# Substitutions in a minibinder against PhnH

The target is the phosphonate C-P lyase system protein PhnH from Phascolarctobacterium.

Target sequence: MQKAYEFDFVYDTQAAFRLLLEALSNPGRIVELGPLARKLGGAYAMPLTVAAVLLDNEVSFAVCGSPALAEKITELTLAKTAAVSKADYIFVTENADWQEAVQAAKCGTLRDPHKSATVILCTADLQAGKLQRISGPGIKAVQEIIMCPELQAALGKRDEQEYEYPLGLDFFVLDQRGCLMGIPRKTRIESR

Starting binder sequence: SIIKKFFKEELKEILKQDKEEENYFDKLEYVVFFAYKHFGIDIKYDYDDNESLIEYVEKLIELD

Structure prediction before any mutation:
């Protein structure tokens, strides 16, 4: 017997959206999405919560890693699957190959910079990593954050593309503990 | 759709905030970049002109 969702697709979706915006507006800040994600439940509760907020039948997505997540996103949102290079949203499951996603993702054009992908990177623990210095909008001068290895590597690959604003890729990063952070296209990892 | 309603509400709240806040225009742009996917229209503002972004947001809020 399947459980009905405890997640309210009006009020909980709105609350989750505000948390996502907070994460992008304050890059590197740990935001707790877990209480809302537990109302959806299941193994993919965190990425499904992001999908419930951002995806509907007007948008496309790709999943790197688990095909089961792709099926659940489609069932929940009616969004369309697409190749990584054309998708509006790219979900990368834990331990999946993020390099192809970052390299292939659409980054917008000078005419239409908004036609860029948002990458949702799933990790085991956002706070398992090393201190890194970041800068950009929403950061007063420079901020130190703990950055997990796969995020550090993915952002390194993004920054190697040397996108000129307004082109780029935005990231949401999730862990299994219910934590979320946002790293928008203008956020840079600083050297010393 | 209900997602459009969320975007409009958040855009209205941001417009009320202090425009001199460091990330004011970036917040507007984040919401607009997510919202375009659901309104079914192309973005029509000059990304080098913050006033054009405000004008676009004001028009977007008035759409049904």
């Amino acid at each position: 017997m399947q459980k009905a969702y405890e997640f309210d697709f009006v009020y909980d979706t709105q609350a989750a959206f505000r948390l996502l915006l907070e994460a992008l507006s304050n890059p590197g800040r740990i935001v707790e999405l877990g209480p809302l994600a537990r109302k959806l439940g299941g193994a993919y509760a965190m990425p499904l919560t992001v999908a419930a907020v951002l995806l509907d039948n007007e948008v496309s997505f790709a999943v790197c890693g688990s095909p089961a997540l792709a099926e659940k996103i489609t069932e929940l949102t009616l969004a369309k699957t697409a190749a990584v290079s054309k998708a509006d949203y790219i979900f990368v499951t834990e331990n999946a190959d993020w390099q192809e996603a970052v390299q292939a993702a659409k980054c917008g054009t000078l005419r239409d910079p908004h036609k860029s992908a948002t990458v949702i990177l799933c990790t085991a623990d956002l706070q398992a990593g090393k201190l890194q210095r970041i800068s950009g909008p929403g950061i007063k001068a420079v901020q130190e954050i703990i950055m997990c290895p796969e995020l550090q590597a993915a952002l390194g690959k993004r920054d190697e593309q040397e996108y000129e604003y307004p082109l780029g890729l935005d990231f949401f990063v999730l862990d299994q503990r219910g934590c979320l952070m946002g790293i928008p296209r203008k956020t840079r990892i600083e050297s010393r | 759709s209900i997602i459009k309603k969320f975007f409009k509400e958040e855009l209205k709240e941001i417009l009320k905030q202090d425009k001199e806040e460091e990330n004011y225009f970036d917040k507007l742009e984040y919401v607009v970049f997510f919202a375009y996917k659901h309104f079914g229209i192309d973005i029509k503002y000059d990304y080098d002109d913050n006033e054009s972004l405000i004008e676009y947001v004001e028009k977007l809020i008035e759409l049904d």

All structures and effects described here are computed predictions, and real binding may differ.

## Phe33 to Arg and Tyr36 to Gln

Both positions lie in the binder's second helix. Phe33 packs against the target's Pro113, His114 and Arg185, and Tyr36 also rests on His114.

The double mutant is predicted to improve binding and becomes the parent sequence. Arg33 forms a salt bridge with the target's Asp170, despite lying near the like charge of Arg185, while Gln36 hydrogen bonds to His114. Polar partners seem to suit this patch, although the gain cannot be assigned to either substitution alone.

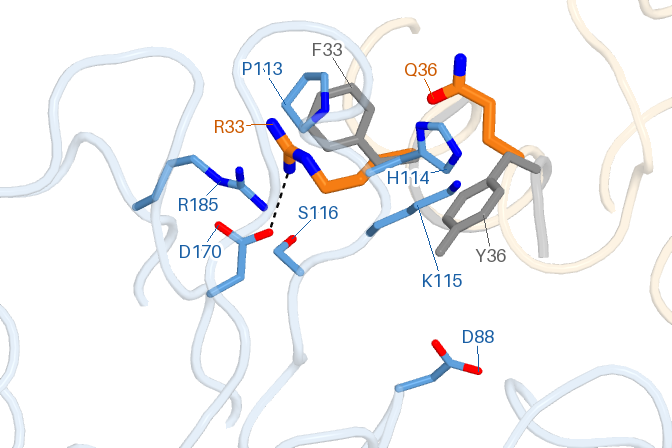
Phe33 to Arg and Tyr36 to Gln, with old side chains in gray, new ones in orange and target residues, including His114, Asp170 and Arg185, in blue. Here and below, any dashes link polar atoms that lie close in one sampled model; the text counts only contacts that most of the models share.

## Phe34 to Tyr

Phe34, in the second helix, sits among the target's Phe17, Leu24, Leu54, Tyr89 and Phe172.

Adding a hydroxyl is computed to be unfavorable, so Phe34 stays. The tyrosine hydrogen bonds to the target's Thr118 but loses Phe17, Leu54 and Phe172. The new bond probably cannot repay the lost hydrophobic packing.

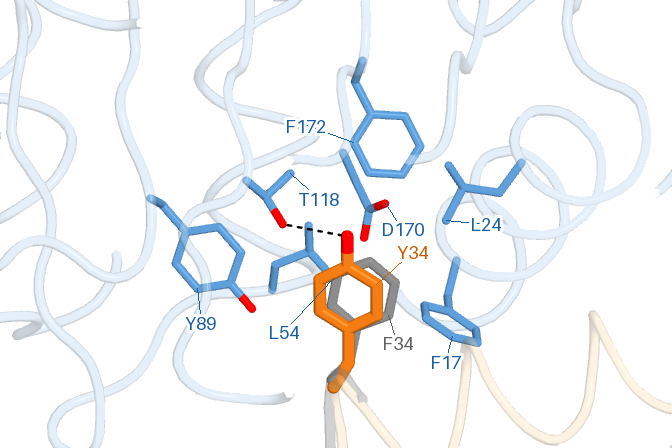
Phe34 to Tyr, with the target's Phe17, Leu24, Leu54, Tyr89, Thr118 and Phe172.

## Ile3 to Phe

Near the start of the first helix, Ile3 packs against the target's Leu55 and Asp56.

Predicted binding is essentially unchanged, and the parent sequence is kept. The ring leaves those residues for the target's Phe17, apparently trading one contact surface for another of similar value.

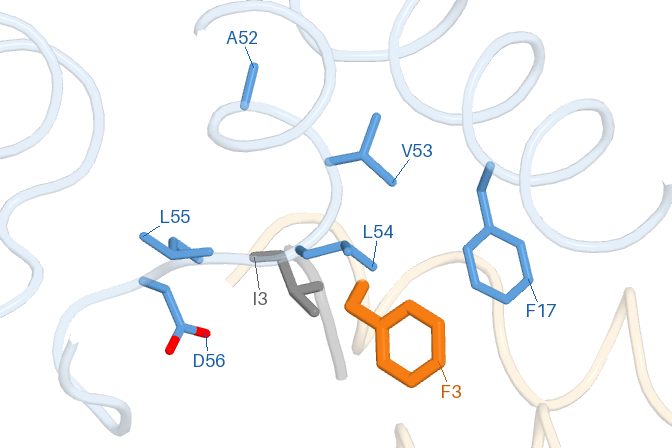
Ile3 to Phe, with the target's Phe17 and the stretch from Ala52 to Asp56.

## Ile2 to Val and Asp48 to Glu

Ile2, in the first helix, only grazes the target's Phe9. Asp48, in a loop, has a similarly faint contact with the target's Tyr165.

The pair is computed to be neutral and is not carried forward. Neither new side chain holds a lasting contact, which suggests that these positions are peripheral.

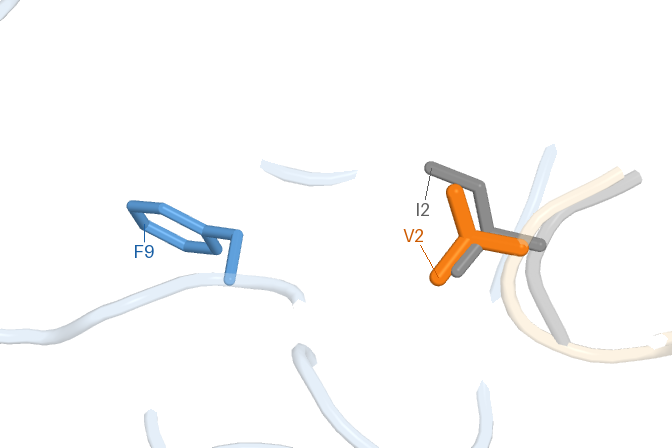
Ile2 to Val, with the target's Phe9.

## Glu10 to Lys and Lys44 to Arg

Glu10, in the first helix, packs against the target's Phe17 and Arg18 and forms a salt bridge with the latter. The loop residue Lys44 pairs with the target's Asp112.

This mutant is predicted to bind worse and is set aside. Both salt bridges disappear: Lys10 moves to the target's Leu21, and Arg44 lies against the target's positively charged Arg111. The binder's Glu13 picks up Arg18, apparently without making up the loss. Either substitution could be responsible.

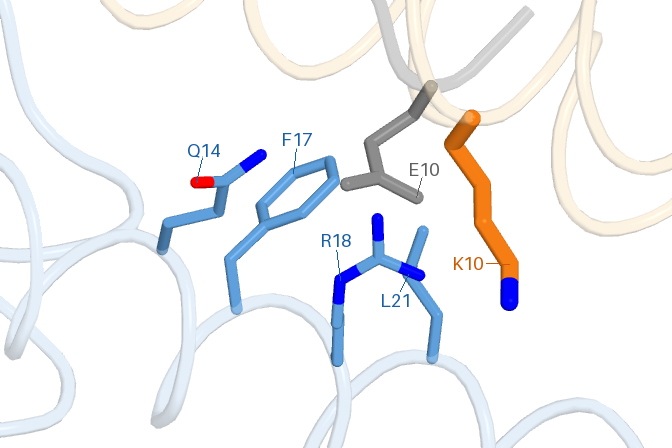
Glu10 to Lys, with the target's Gln14, Phe17, Arg18 and Leu21.

## Arg33 to Lys

The binder's Arg33 packs against the target's His114 and Arg185 while pairing with Asp170.

Lysine is predicted to destabilize the complex, and arginine is retained. Lys33 keeps the packing and remains close to the positive Arg185, but makes no salt bridge. Charge alone seems insufficient here, and reaching Asp170 may require arginine's longer side chain and broad guanidinium group.

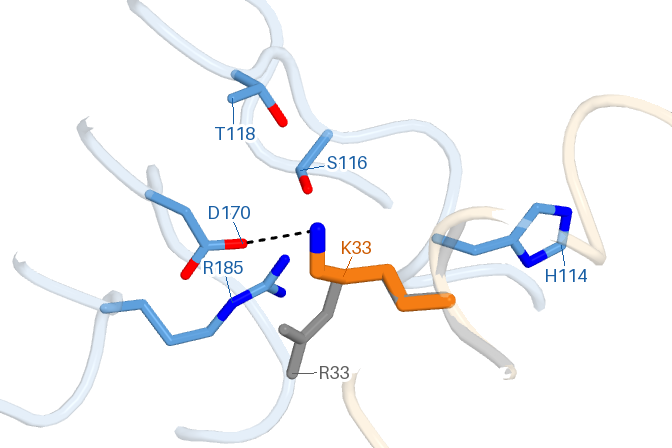
Arg33 to Lys, with the target's His114, Asp170 and Arg185.

## Lys44 to Pro

In the parent sequence, Lys44 reaches from the loop after the second helix to form a salt bridge with the target's Asp112.

The substitution is predicted to impair binding and is dropped. Proline makes no stable target contact, and the bridge from the binder's Arg33 to the target's Asp170 is also lost. Besides removing a charge, proline restricts the backbone, which may disturb the fit beyond the loop.

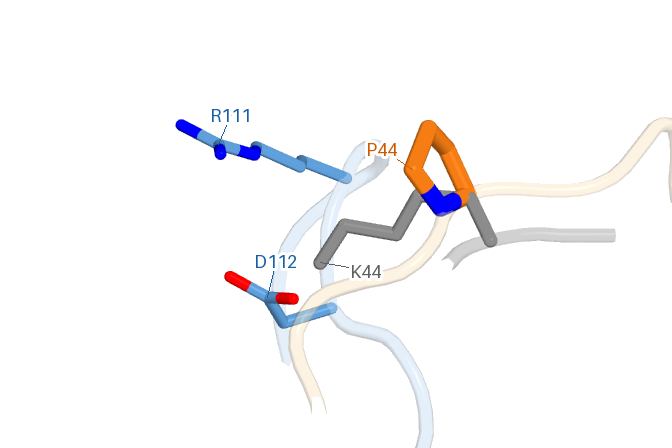
Lys44 to Pro, with the target's Arg111 and Asp112.

## Lys27 to Ser

Lys27, early in the second helix, packs against the target's Leu21.

With serine, the binder is predicted to bind worse, so Lys27 remains. Ser27 hydrogen bonds to the target's Ser25 but no longer covers Leu21. The hydrocarbon portion of lysine is probably worth more here than an added polar contact.

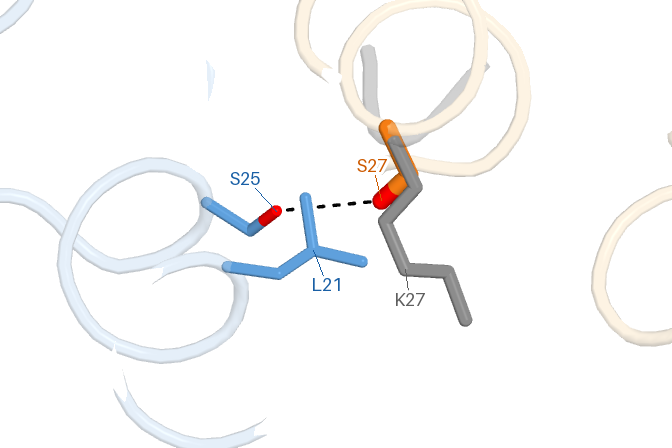
Lys27 to Ser, with the target's Leu21 and Ser25.

## Phe7 to Ile

Phe7, in the first helix, lies against the target's Phe17.

Isoleucine is computed to be unfavorable, leaving the parent sequence in place. It scarcely reaches Phe17, and the binder's Val31 loses its contact with that ring too. The larger aromatic side chain probably helps both helices pack around this target residue.

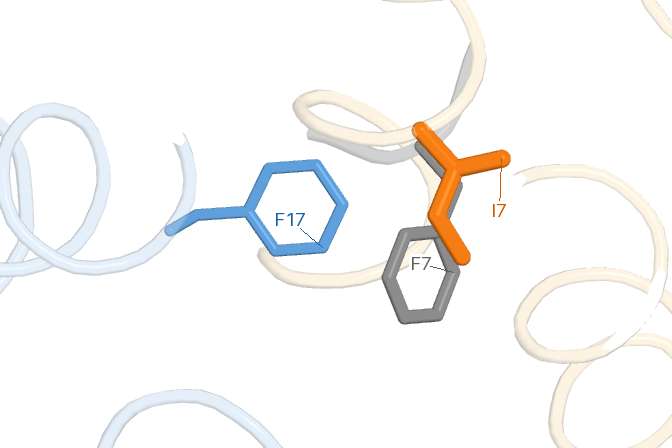
Phe7 to Ile, with the target's Phe17.

## Phe6 to Leu

The neighboring residue in the first helix, Phe6, packs against the target's Val10 and Thr13.

Leucine is predicted to stabilize the complex, and this mutant becomes the parent sequence. Leu6 packs against the target's Gln14 and Phe17 instead. The smaller, branched side chain appears to fit better along the target helix, joining the hydrophobic cluster around Phe17.

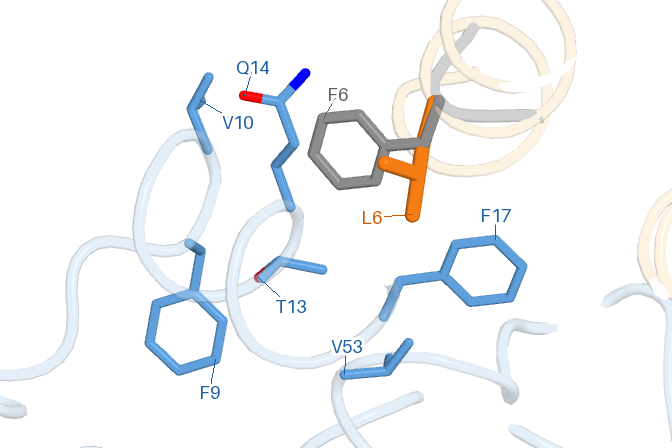
Phe6 to Leu, with the target's Val10, Thr13, Gln14 and Phe17.

## Phe7 to Val

With Leu6 now beside it, the binder's Phe7 still packs against the target's Phe17.

Valine is predicted to impair binding and is not adopted. It has no persistent target contact, and the binder's Leu6 and Glu10 lose interactions with the target's Gln14. As with isoleucine, a short side chain seems unable to span the distance to Phe17.

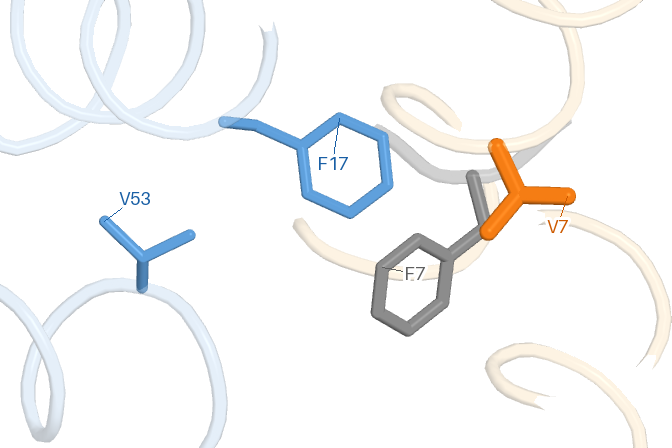
Phe7 to Val, with the target's Phe17 and Val53.

## Ile3 to Lys

The binder's Ile3 still contacts the target's Leu55 and Asp56.

This mutant is predicted to bind better and takes over as the parent sequence. Lys3 keeps both contacts, adds packing against the target's Val53 and hydrogen bonds to the backbone of Ala52 and Val53. These target residues lie at the end of a helix, where free carbonyl groups often accept a positive donor. That may explain why lysine helps where phenylalanine made no difference.

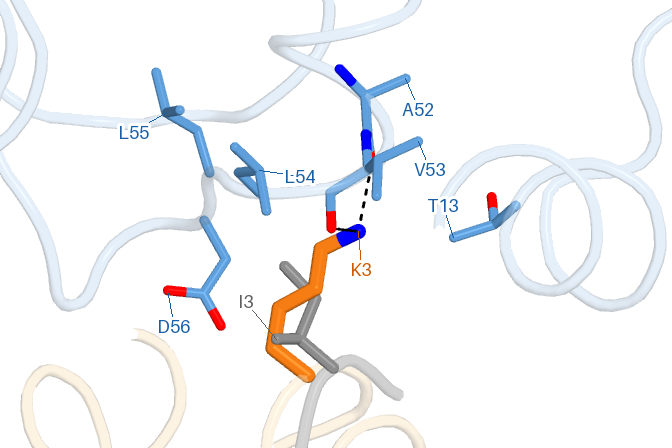
Ile3 to Lys, with the target's Ala52, Val53, Leu55 and Asp56.

## Lys27 to Tyr

Lys27 continues to rest on the target's Leu21 from the binder's second helix.

The aromatic replacement is computed to be unfavorable, and lysine is kept. Tyr27 still packs against Leu21, so covering that residue is not enough. Elsewhere, the binder's Glu10 loses its hydrogen bond to the target's Gln14 and its packing against Arg18. A rigid ring may shift the fit, but the local contacts do not explain the result.

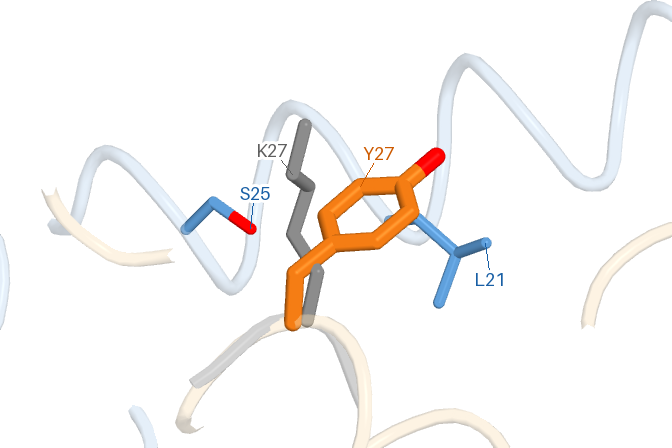
Lys27 to Tyr, with the target's Leu21 and Ser25.

## Asn23 to Lys and Ile41 to Val

Asn23, in the loop between the binder's first two helices, packs against the target's Ser25 and hydrogen bonds to its backbone. Ile41, in a later loop, has no regular target contact.

Together the substitutions leave predicted binding about the same, and neither is retained. Lys23 preserves the Ser25 interactions, hydrogen bonds to the target's Asn26 and touches Gly138, but also approaches the target's Arg29. Repulsion may offset the added contacts. Val41 stays clear of the target.

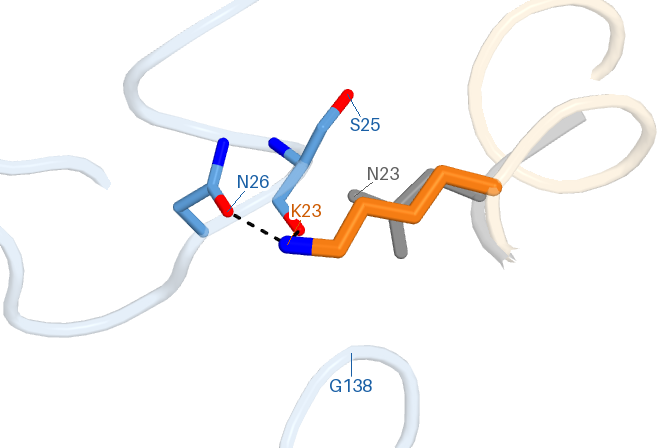
Asn23 to Lys, with the target's Ser25, Asn26 and Gly138.

## Glu10 to Lys

Here the binder's Glu10 is changed alone. It hydrogen bonds to the target's Gln14, packs against Phe17 and Arg18, and forms a salt bridge with Arg18.

The charge reversal is predicted to impair binding severely and is discarded. Lys10 leaves all these partners for the target's Leu21 and a salt bridge with its Glu22, while the binder's Lys27 and Tyr30 lose Leu21. Replacing an acid beside Arg18 with a base probably displaces the binder. It may also have contributed to the earlier result with Lys44 to Arg.

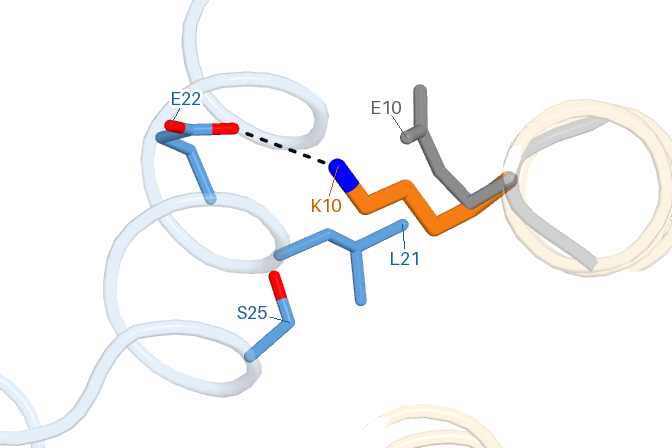
Glu10 to Lys, with the old binder laid onto the new pose and the target's Leu21, Glu22 and Ser25.

## Glu9 to Ser

Glu9 lies in the first helix and makes no consistent target contact in the parent sequence.

The substitution has no appreciable predicted effect, so Glu9 stays. Ser9 merely brushes the target's Gln14. Unlike its neighbor at position 10, this glutamate appears to contribute little.

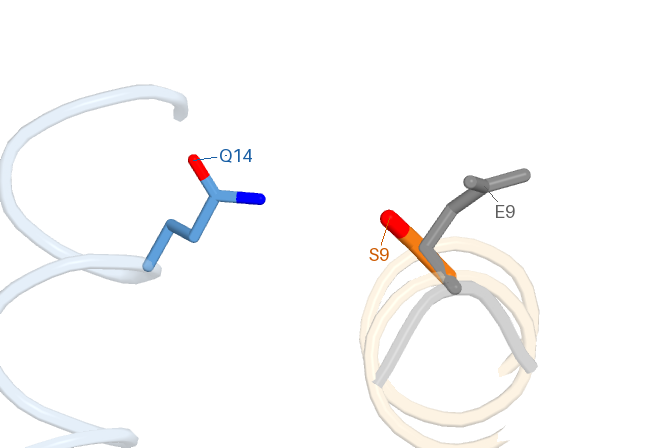
Glu9 to Ser, with the target's Gln14.

## Phe7 to Val and Arg33 to Asn

The binder's Phe7 packs against the target's Phe17, while Arg33 contacts the target's His114 and Arg185 and pairs with Asp170.

The combination is predicted to destabilize the complex and is not kept. Val7 again falls short of the target, and Asn33 retains only His114. Valine was already unfavorable by itself, so the separate cost of asparagine is unknown.

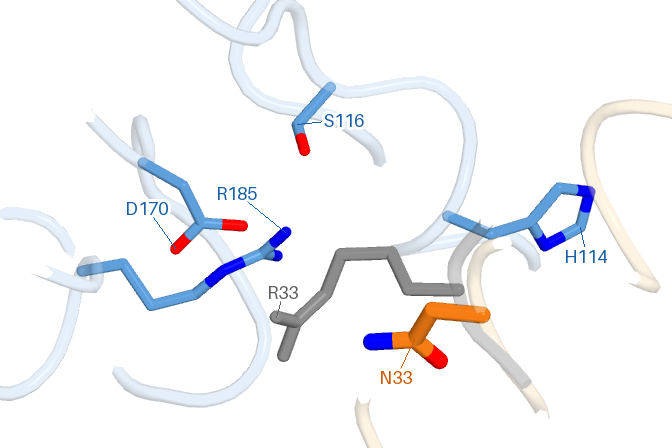
Arg33 to Asn, with the target's His114, Asp170 and Arg185.

## The resulting design

The best design carries Ile3 to Lys, Phe6 to Leu, Phe33 to Arg and Tyr36 to Gln. It is predicted to bind far better than the starting sequence, and its interface is modelled with confidence.

Final binder sequence: SIKKKLFKEELKEILKQDKEEENYFDKLEYVVRFAQKHFGIDIKYDYDDNESLIEYVEKLIELD

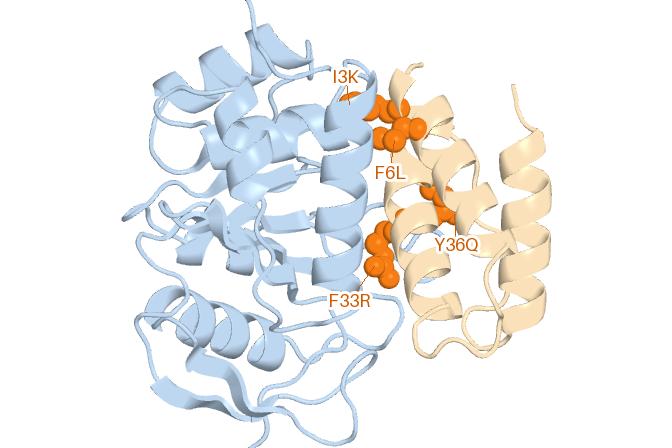
The whole final complex, with the target in pale blue, the binder in pale orange and side chains that differ from the start as orange spheres.

## What the target favors

The predictions favor a hydrophobic center over the target's Phe17, Leu21, Leu24 and Leu54. The binder supplies it with leucine at position 6 and phenylalanine at 7 and 34, supported by Tyr30 and Val31, which were not varied. At position 27, lysine is preferred to serine or tyrosine.

Around this center, the models favor well-placed polar groups. These are the binder's Lys3 for the backbone of the target's Ala52 and Val53, Glu10 for the target's Gln14 and Arg18, and Arg33 for the target's Asp170. The binder's Gln36 hydrogen bonds to the target's His114, though its own contribution was never isolated. The substitutions tried at binder positions 2, 9, 23, 41 and 48, mostly in pairs, make little predicted difference.

Above all, the predictions argue against lysine at binder position 10. They also disfavor shorter aliphatic side chains at 7, a hydroxyl on the ring at 34, lysine at 33 and proline at 44. On this target, a new hydrogen bond or salt bridge is not expected to help when it costs the central packing.